# An antibody Fv against NrdH-redoxin

The target is NrdH-redoxin from Micrococcaceae: MCLAQRKKPSVDLKLLTKPECHLCAAAKQTMDEITSEYNIGWQEISTTDHPELAEQFAEEIPVLFINDKQRDFWVIDPARLRLMIEAGLES

The starting Fv, numbered sequentially along each chain: VH: QVQLQQPGAELVMPGASVKLSCKASGYTFSGNNSHWVKQRPGEGLEWIGEIYAFTGSINDNQKFKGKATLTVDKSSSTAYMQLSSLTSEDSAVYYCARESIDYYYGDSLTYWGQGTSVTVSS VL: DIQMTQSPSSLSASLGGKVTITCKASQDINNLLAWYQHKPGKGPRLLIHYASILEPGIPSRFSGSGSGRDYSFSISNLEPVDIATYYCLQEFSGRTFGAGTKLELK

Computed backbone of the complex, before any changes:
Amino acid sequence: MCLAQRKKPSVDLKLLTKPECHLCAAAKQTMDEITSEYNIGWQEISTTDHPELAEQFAEEIPVLFINDKQRDFWVIDPARLRLMIEAGLES
Amino acid sequence: QVQLQQPGAELVMPGASVKLSCKASGYTFSGNNSHWVKQRPGEGLEWIGEIYAFTGSINDNQKFKGKATLTVDKSSSTAYMQLSSLTSEDSAVYYCARESIDYYYGDSLTYWGQGTSVTVSS
Amino acid sequence: DIQMTQSPSSLSASLGGKVTITCKASQDINNLLAWYQHKPGKGPRLLIHYASILEPGIPSRFSGSGSGRDYSFSISNLEPVDIATYYCLQEFSGRTFGAGTKLELK
Repeated sequence: MCLAQRKKPSVDLKLLTKPECHLCAAAKQTMDEITSEYNIGWQEISTTDHPELAEQFAEEIPVLFINDKQRDFWVIDPARLRLMIEAGLES
Repeated sequence: QVQLQQPGAELVMPGASVKLSCKASGYTFSGNNSHWVKQRPGEGLEWIGEIYAFTGSINDNQKFKGKATLTVDKSSSTAYMQLSSLTSEDSAVYYCARESIDYYYGDSLTYWGQGTSVTVSS
Repeated sequence: DIQMTQSPSSLSASLGGKVTITCKASQDINNLLAWYQHKPGKGPRLLIHYASILEPGIPSRFSGSGSGRDYSFSISNLEPVDIATYYCLQEFSGRTFGAGTKLELK
């Protein structure tokens, strides 16, 4: 299905989560609400599948990554997320 | 407050390799990229590259491909740069730096080590 | 690969005066440009990001401006502590420092 070249999205959103995490539930809701405004998706990365990330980010989960850089954690700020999405879509 | 700790000096033989370290402390943003910067005596700052703490992916200055290898130890918040096949052109001060998530437009190098002086003996 | 042309290479100016340093990028960099101060024996210090935004704790006598390819950095009311080398850094694609500007006081 892939043609000769596939370009990466200018805004690649990932949220690192862990099981039984009340902050993660709130963060996922924010991700869903804000990304729907821009008609873009996001990806959940669970520590159950990535024990090295569980150790690395133990004190910060949930963690928001945009283009593989940490941009927010614990409580994802919707206003800040909108600004970062818009900045990424403009590049 | 964020502090980046680098060894002060390294004396190395031509043709050898050296692995420079940069240990972060007092830091809560484990997923921000680490950068390395070179400065030869009497010259300006030159960007070597960056490594993504989350993925281990590298974005580097093409000039340093094959010379510098960037790694991170995710468990200790320590970034490393290995310089290979050392020559006198590699004698320089090497700085590490870390990005901040304080603001949303650009990824500025906010936190800096004091530099490691590498001397390649003749 | 983005080239940065920084001018001038050196400056000599009087206490209380004003200096301006420029950087020109080889392509549009969308204000993704920072200014650094570097003194011997220390790591570089971030002064300004996104072309014009002062970092916390940086005095207002430092300023930055510009857009597209053309950027300027100014220091007004020069003080002895401003003796340093100043660098621009583009952040649009990879990183490229300007060649630097060495500031001396008369």

All structures and binding effects here come from computation, not measurement.

## The heavy-chain loops

The first mutant is heavy Thr28→Ser + Ala53→Pro + Phe54→Leu + Glu99→Asp. Thr28 grazes the target, Ala53's backbone hydrogen-bonds to target Gln56, and Glu99 forms a salt bridge with target Lys69. Phe54 nestles among target Lys14, Leu53, Phe57, Phe65 and Asp68. Here is what the combination does: it sharply lowers predicted affinity. No reliable complex emerges; a smaller pocket residue and a shorter acid are both plausible causes.

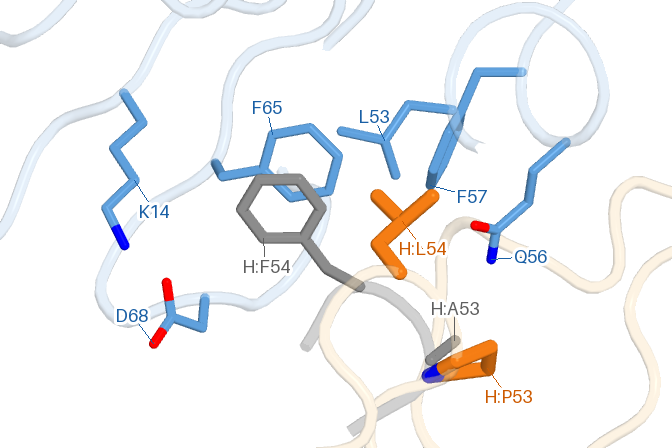
Heavy Phe54→Leu and Ala53→Pro, overlaid on the parent's pose near target Gln56, Phe57 and Phe65, with old side chains gray, new ones orange and target residues blue. Only one of the repeated predictions is pictured each time, with dashes for its possible hydrogen bonds; the text counts only contacts that most of the models share.

Next comes heavy Tyr52→Trp + Tyr105→Trp. Tyr52 rests against target Asp68 and Lys69, and Tyr105 against target Ala87. With the parent as baseline, predicted affinity falls steeply. The pose is uncertain, and either larger ring might crowd its site.

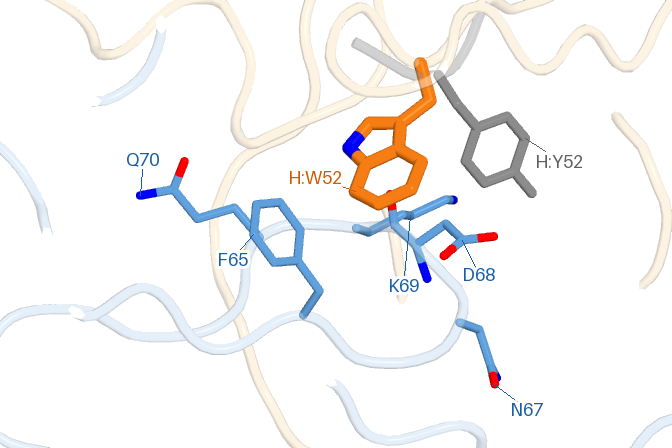
Heavy Tyr52→Trp, overlaid on the parent's pose beside target Asp68 and Lys69.

Heavy Phe29→Ser + Tyr104→Phe removes a ring lying against target Gln70 and Phe73, and takes the hydroxyl from one contacting target Arg80, Leu83 and Met84. This mutant is predicted to bind far more tightly and becomes the parent. Ser29 only brushes target Glu60 and Gln70, while Phe104 keeps Leu83. Fewer contacts do not explain the gain, though phenylalanine may suit that nonpolar helix surface.

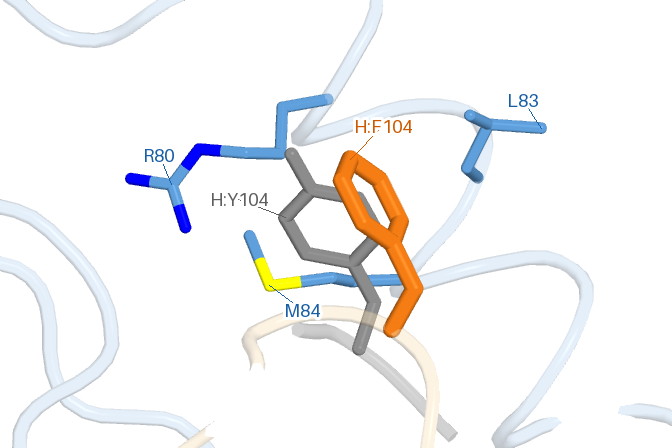
Heavy Tyr104→Phe beside target Arg80, Leu83 and Met84.

## CDR-H1, CDR-H3 and the target strands

Consider heavy Ser30→Thr + Gly31→Asp + Glu99→Trp + Tyr103→Glu. Ser30 hydrogen-bonds to target Gln56, Glu60 and Gln70, and Gly31 pairs backbone to backbone with Gln70. Glu99 holds target Lys69, while Tyr103 lies against target Arg71 and Met84. The expectation is that binding weakens greatly. No dependable pose results, perhaps because a salt bridge is removed and the hydrogen-bonded loop disturbed together.

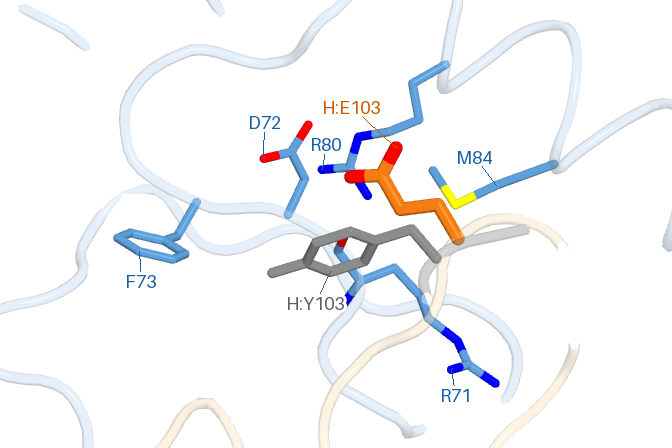
Heavy Tyr103→Glu, overlaid on the parent's pose near target Arg71 and Met84.

Heavy Ser29→Gly + Phe54→His + Tyr103→Phe + light Arg95→Lys alters the marginal Ser29, the pocket ring and the contact with target Arg71 and Met84. Light Arg95 sits near the like-charged target Lys69. In this mutant, predicted binding is much weaker than in the parent. Its placement is unresolved, but polar histidine may be a poor partner for target Leu53, Phe57 and Phe65.

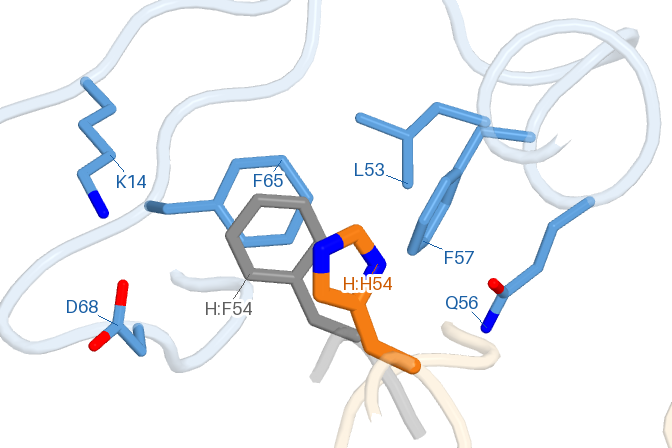
Heavy Phe54→His among target Leu53, Phe57 and Phe65.

Heavy Glu99→Gly + Phe104→Trp replaces the partners of target Lys69 and Leu83, respectively. With these substitutions, the Fv is expected to bind far less strongly. The model cannot settle on a complex. Glycine cannot form the salt bridge, and tryptophan may be too bulky against the helix.

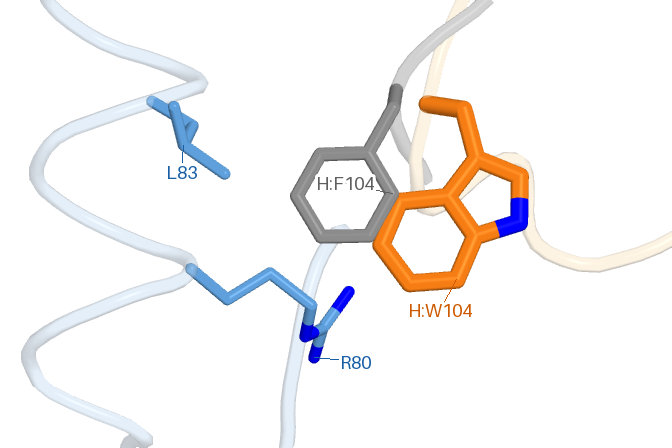
Heavy Phe104→Trp, overlaid on the parent's pose near target Arg80 and Leu83.

In heavy Gly31→Ala + Asn32→Gln + Tyr103→Ala, the first two positions face target Gln70, Asn32 only loosely, and the third meets target Arg71 and Met84. The effect is a large drop in predicted affinity, with no trustworthy pose. Even a methyl group at heavy 31 might obstruct backbone pairing, although losing the Tyr103 ring could matter as much.

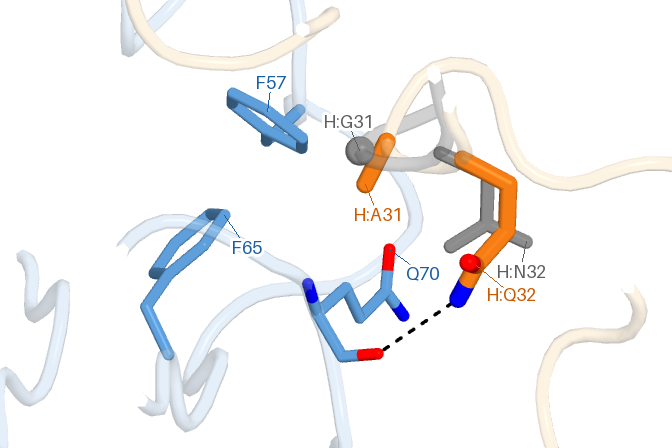
Heavy Gly31→Ala and Asn32→Gln near target Phe57, Phe65 and Gln70.

## CDR-H2 and the pocket around target Phe57

Heavy Asn32→Glu + Tyr52→Gly + Phe54→Tyr + Phe104→Tyr changes the residues meeting target Gln70, the Asp68–Lys69 pair, the pocket and Leu83, in that order. Against the parent, computed affinity is much lower. The binding mode is unclear. Glycine gives up the packing at heavy 52, and a hydroxyl at heavy 54 may be costly to bury.

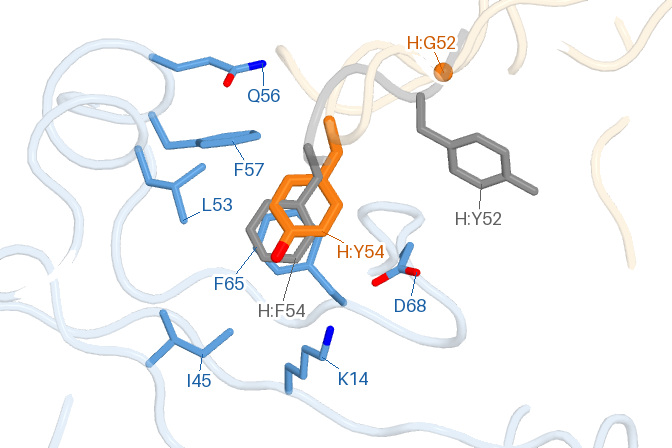
Heavy Phe54→Tyr and Tyr52→Gly near target Lys14, Phe57, Phe65 and Asp68.

Now take heavy Thr28→Arg + Asn33→Asp + Phe54→Ile. Thr28 skims target Glu60, Asn33 skims target Lys69, and Phe54 fills the pocket. This mutant is predicted to bind far more loosely.

Arg28 reaches target Phe73, Asp33 forms a salt bridge with Lys69, and heavy Ile101 and Tyr105 gain packing. However, Ile54 touches only target Phe57, Phe65 and Lys69. Heavy Gly31 also loses its backbone pairing, heavy Tyr52 leaves target Asp68, and heavy Tyr103 leaves target Arg71. The new contacts apparently cannot repay these losses.

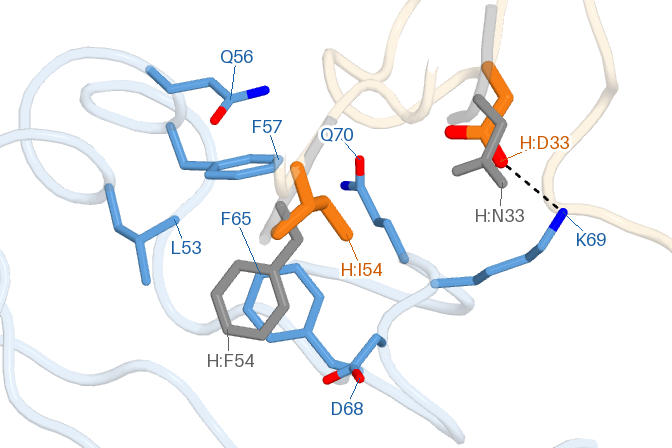
Heavy Phe54→Ile and Asn33→Asp near target Phe57, Phe65 and Lys69.

Heavy Gly31→Arg + Tyr52→Val + Phe54→Tyr replaces the backbone partner of target Gln70, the ring over target Asp68 and Lys69, and the pocket residue. The prediction is that binding weakens severely. Without a credible pose the cause is open, but arginine needs far more room than glycine, and valine covers less surface than tyrosine.

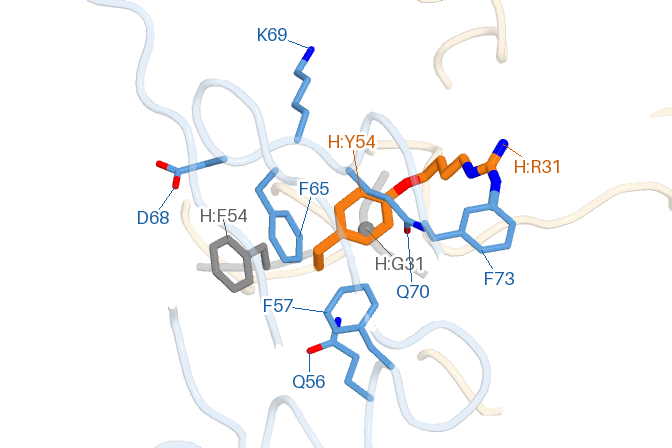
Heavy Phe54→Tyr and Gly31→Arg near target Phe57, Phe65 and Gln70.

Heavy Phe54→Arg + Asp107→Glu changes the pocket ring and the acid bridging target Lys69 and Arg71. Here the modelled association is far weaker than the parent's, and its geometry is uncertain. Arginine would bring positive charge into a largely nonpolar site beside target Lys14, while the longer acid may misalign the bridges.

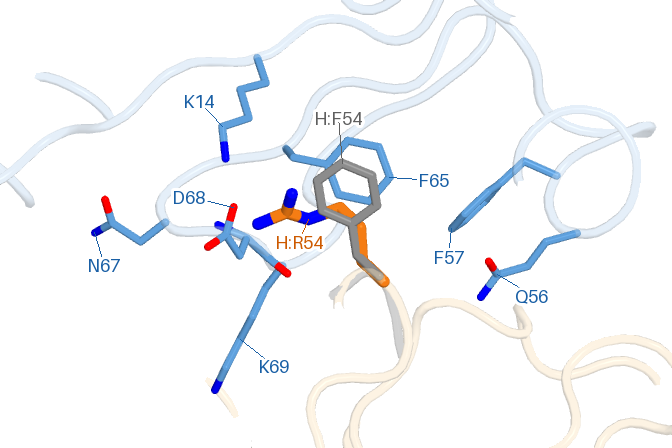
Heavy Phe54→Arg, overlaid on the parent's pose near target Lys14, Phe57 and Phe65.

## The rim and the light chain

In heavy Ala53→Pro + Gly106→Ser + light Phe92→Tyr, only Ala53 has a steady target contact, its backbone hydrogen bond to Gln56. So substituted, the Fv is predicted to bind more strongly, and it becomes the parent.

Pro53 keeps that bond, and the other two residues stay clear of the target. Heavy Asn33 and Glu99 now pack against target Lys69, and heavy Ile101 against target Phe73, while heavy Tyr103 stops packing against target Arg71. Proline might stiffen the loop beside Phe54, but no single substitution can take the credit.

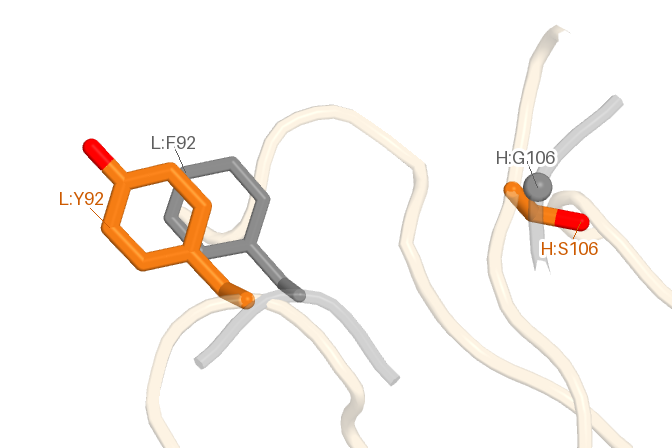
Light Phe92→Tyr and heavy Gly106→Ser, with no target residue close enough to draw.

Heavy Gly31→Leu + Asn32→Gly + Ser100→Arg + light Arg95→Thr changes two neighbors of target Gln70, a faint contact with target Arg71, and the positive charge near target Lys69. The result is a steep fall in predicted affinity, with no convincing pose. Any relief from removing light Arg95 may be outweighed by bulk at heavy 31 or new repulsion from heavy Arg100.

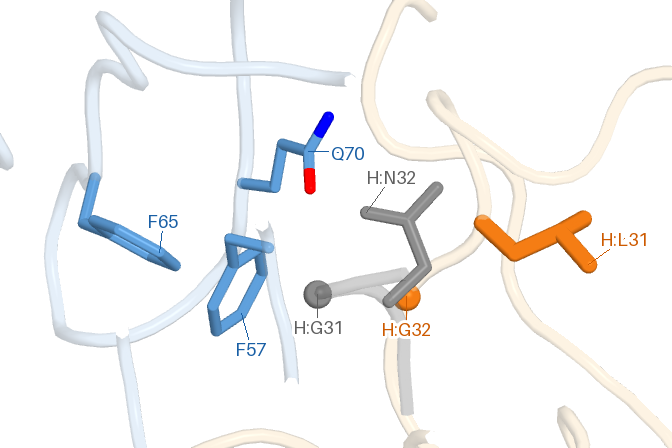
Heavy Gly31→Leu and Asn32→Gly, overlaid on the parent's pose near target Phe57, Phe65 and Gln70.

Heavy Asn32→Ile + Pro53→Leu + Asp107→Phe replaces residues that brush target Gln70, hydrogen-bond to target Gln56, and bridge target Lys69 and Arg71. Relative to the parent, expected affinity drops greatly. The complex is poorly defined, plausibly because phenylalanine cannot balance either positive charge.

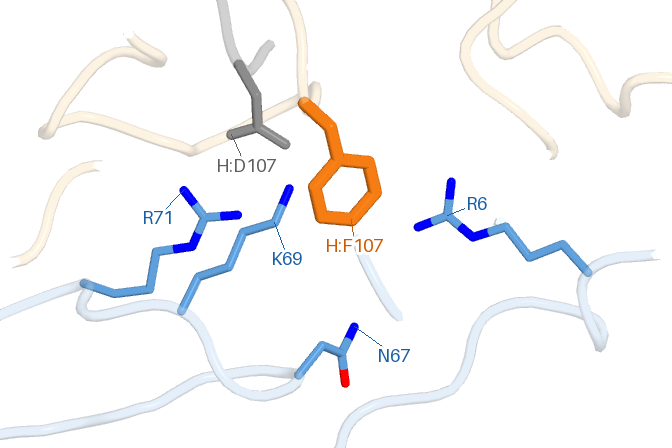
Heavy Asp107→Phe near target Lys69 and Arg71.

Next is heavy Thr28→Ser + light Leu32→His + Glu91→Asp. Thr28 grazes target Glu60, and neither light residue makes a lasting contact. This mutant is predicted to bind much like the parent, which is retained. The three positions contact the target as little as before, suggesting some tolerance at the periphery.

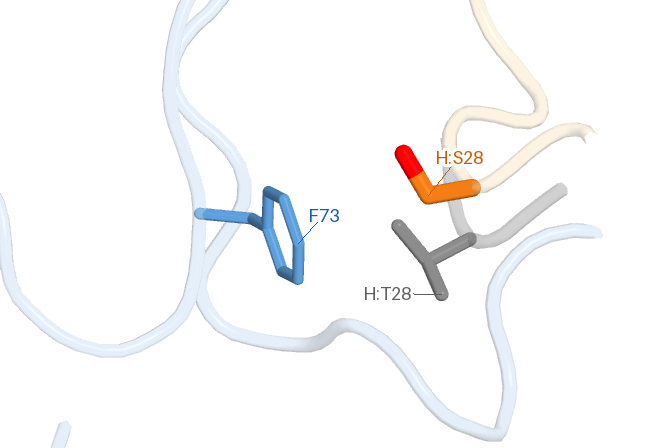
Heavy Thr28→Ser near target Phe73.

## Around target Lys69, Gln70 and Arg71

In the parent of heavy Ser29→Ala + Tyr52→Arg + Tyr103→Leu, Ser29 lies against target Gln70, Tyr52 covers target Asp68 and Lys69, and Tyr103's backbone hydrogen-bonds to target Arg71. The forecast is much weaker binding. No pose is secure; Arg52 might be repelled by Lys69, or simply lack the fit of tyrosine.

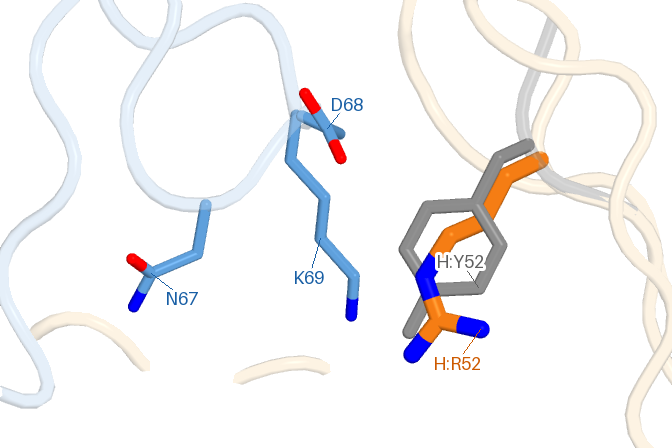
Heavy Tyr52→Arg beside target Asn67, Asp68 and Lys69.

Heavy Thr28→Ser + Asn32→Gln + Asp102→Glu + Tyr105→Leu alters weak contacts with target Glu60, Gln70 and Arg80, respectively, plus a tyrosine that now has no steady partner. In this mutant, predicted binding is stronger than in the parent, and all four substitutions are kept.

Gln32 hydrogen-bonds to the backbone of target Gln70, and heavy framework Lys74 gains packing against target Glu55. Ser28 and Glu102 stay marginal, and Leu105 brushes target Ala87. Glutamine's longer reach is a plausible contributor. Its earlier appearance alongside heavy Ala31 and Ala103 shows why a poor combination need not condemn each member.

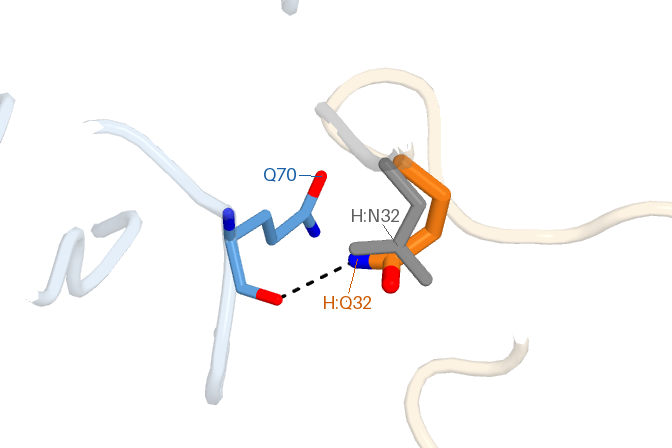
Heavy Asn32→Gln beside target Gln70.

## The whole interface

This last mutant is the best overall, with a confidently modelled interface and far stronger predicted binding than the starting Fv: VH: QVQLQQPGAELVMPGASVKLSCKASGYSSSGQNSHWVKQRPGEGLEWIGEIYPFTGSINDNQKFKGKATLTVDKSSSTAYMQLSSLTSEDSAVYYCARESIEYFLSDSLTYWGQGTSVTVSS VL: DIQMTQSPSSLSASLGGKVTITCKASQDINNLLAWYQHKPGKGPRLLIHYASILEPGIPSRFSGSGSGRDYSFSISNLEPVDIATYYCLQEYSGRTFGAGTKLELK

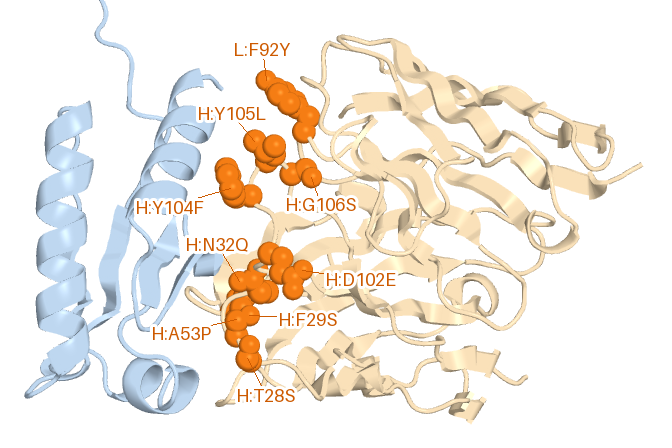
The final complex, with the target pale blue, the binder pale orange and side chains that differ from the start as orange spheres.

The predictions favor a heavy-chain interface with aromatic packing. Heavy Phe54 fills the pocket lined by target Leu53, Phe57 and Phe65, and heavy Tyr52 covers target Asp68 and Lys69. Heavy Phe104 supplies a nonpolar ring for target Leu83, Met84 and Ala87.

Along the target strand, they favor acids at heavy 99 and 107 to meet Lys69 and Arg71, with heavy Ile101 packing against Gln70, Arg71 and Phe73. Heavy Ser30, Gly31 and Gln32 hydrogen-bond to target Gln70, with small Ser29 beside them and Pro53 bonding to target Gln56.

They argue against giving heavy Gly31 a side chain, replacing heavy Tyr52, Phe54 or Tyr103, or changing either acid, even conservatively. Every such mutant has far lower predicted affinity, though each carries other substitutions too. The room for change appears to lie mainly at the rim.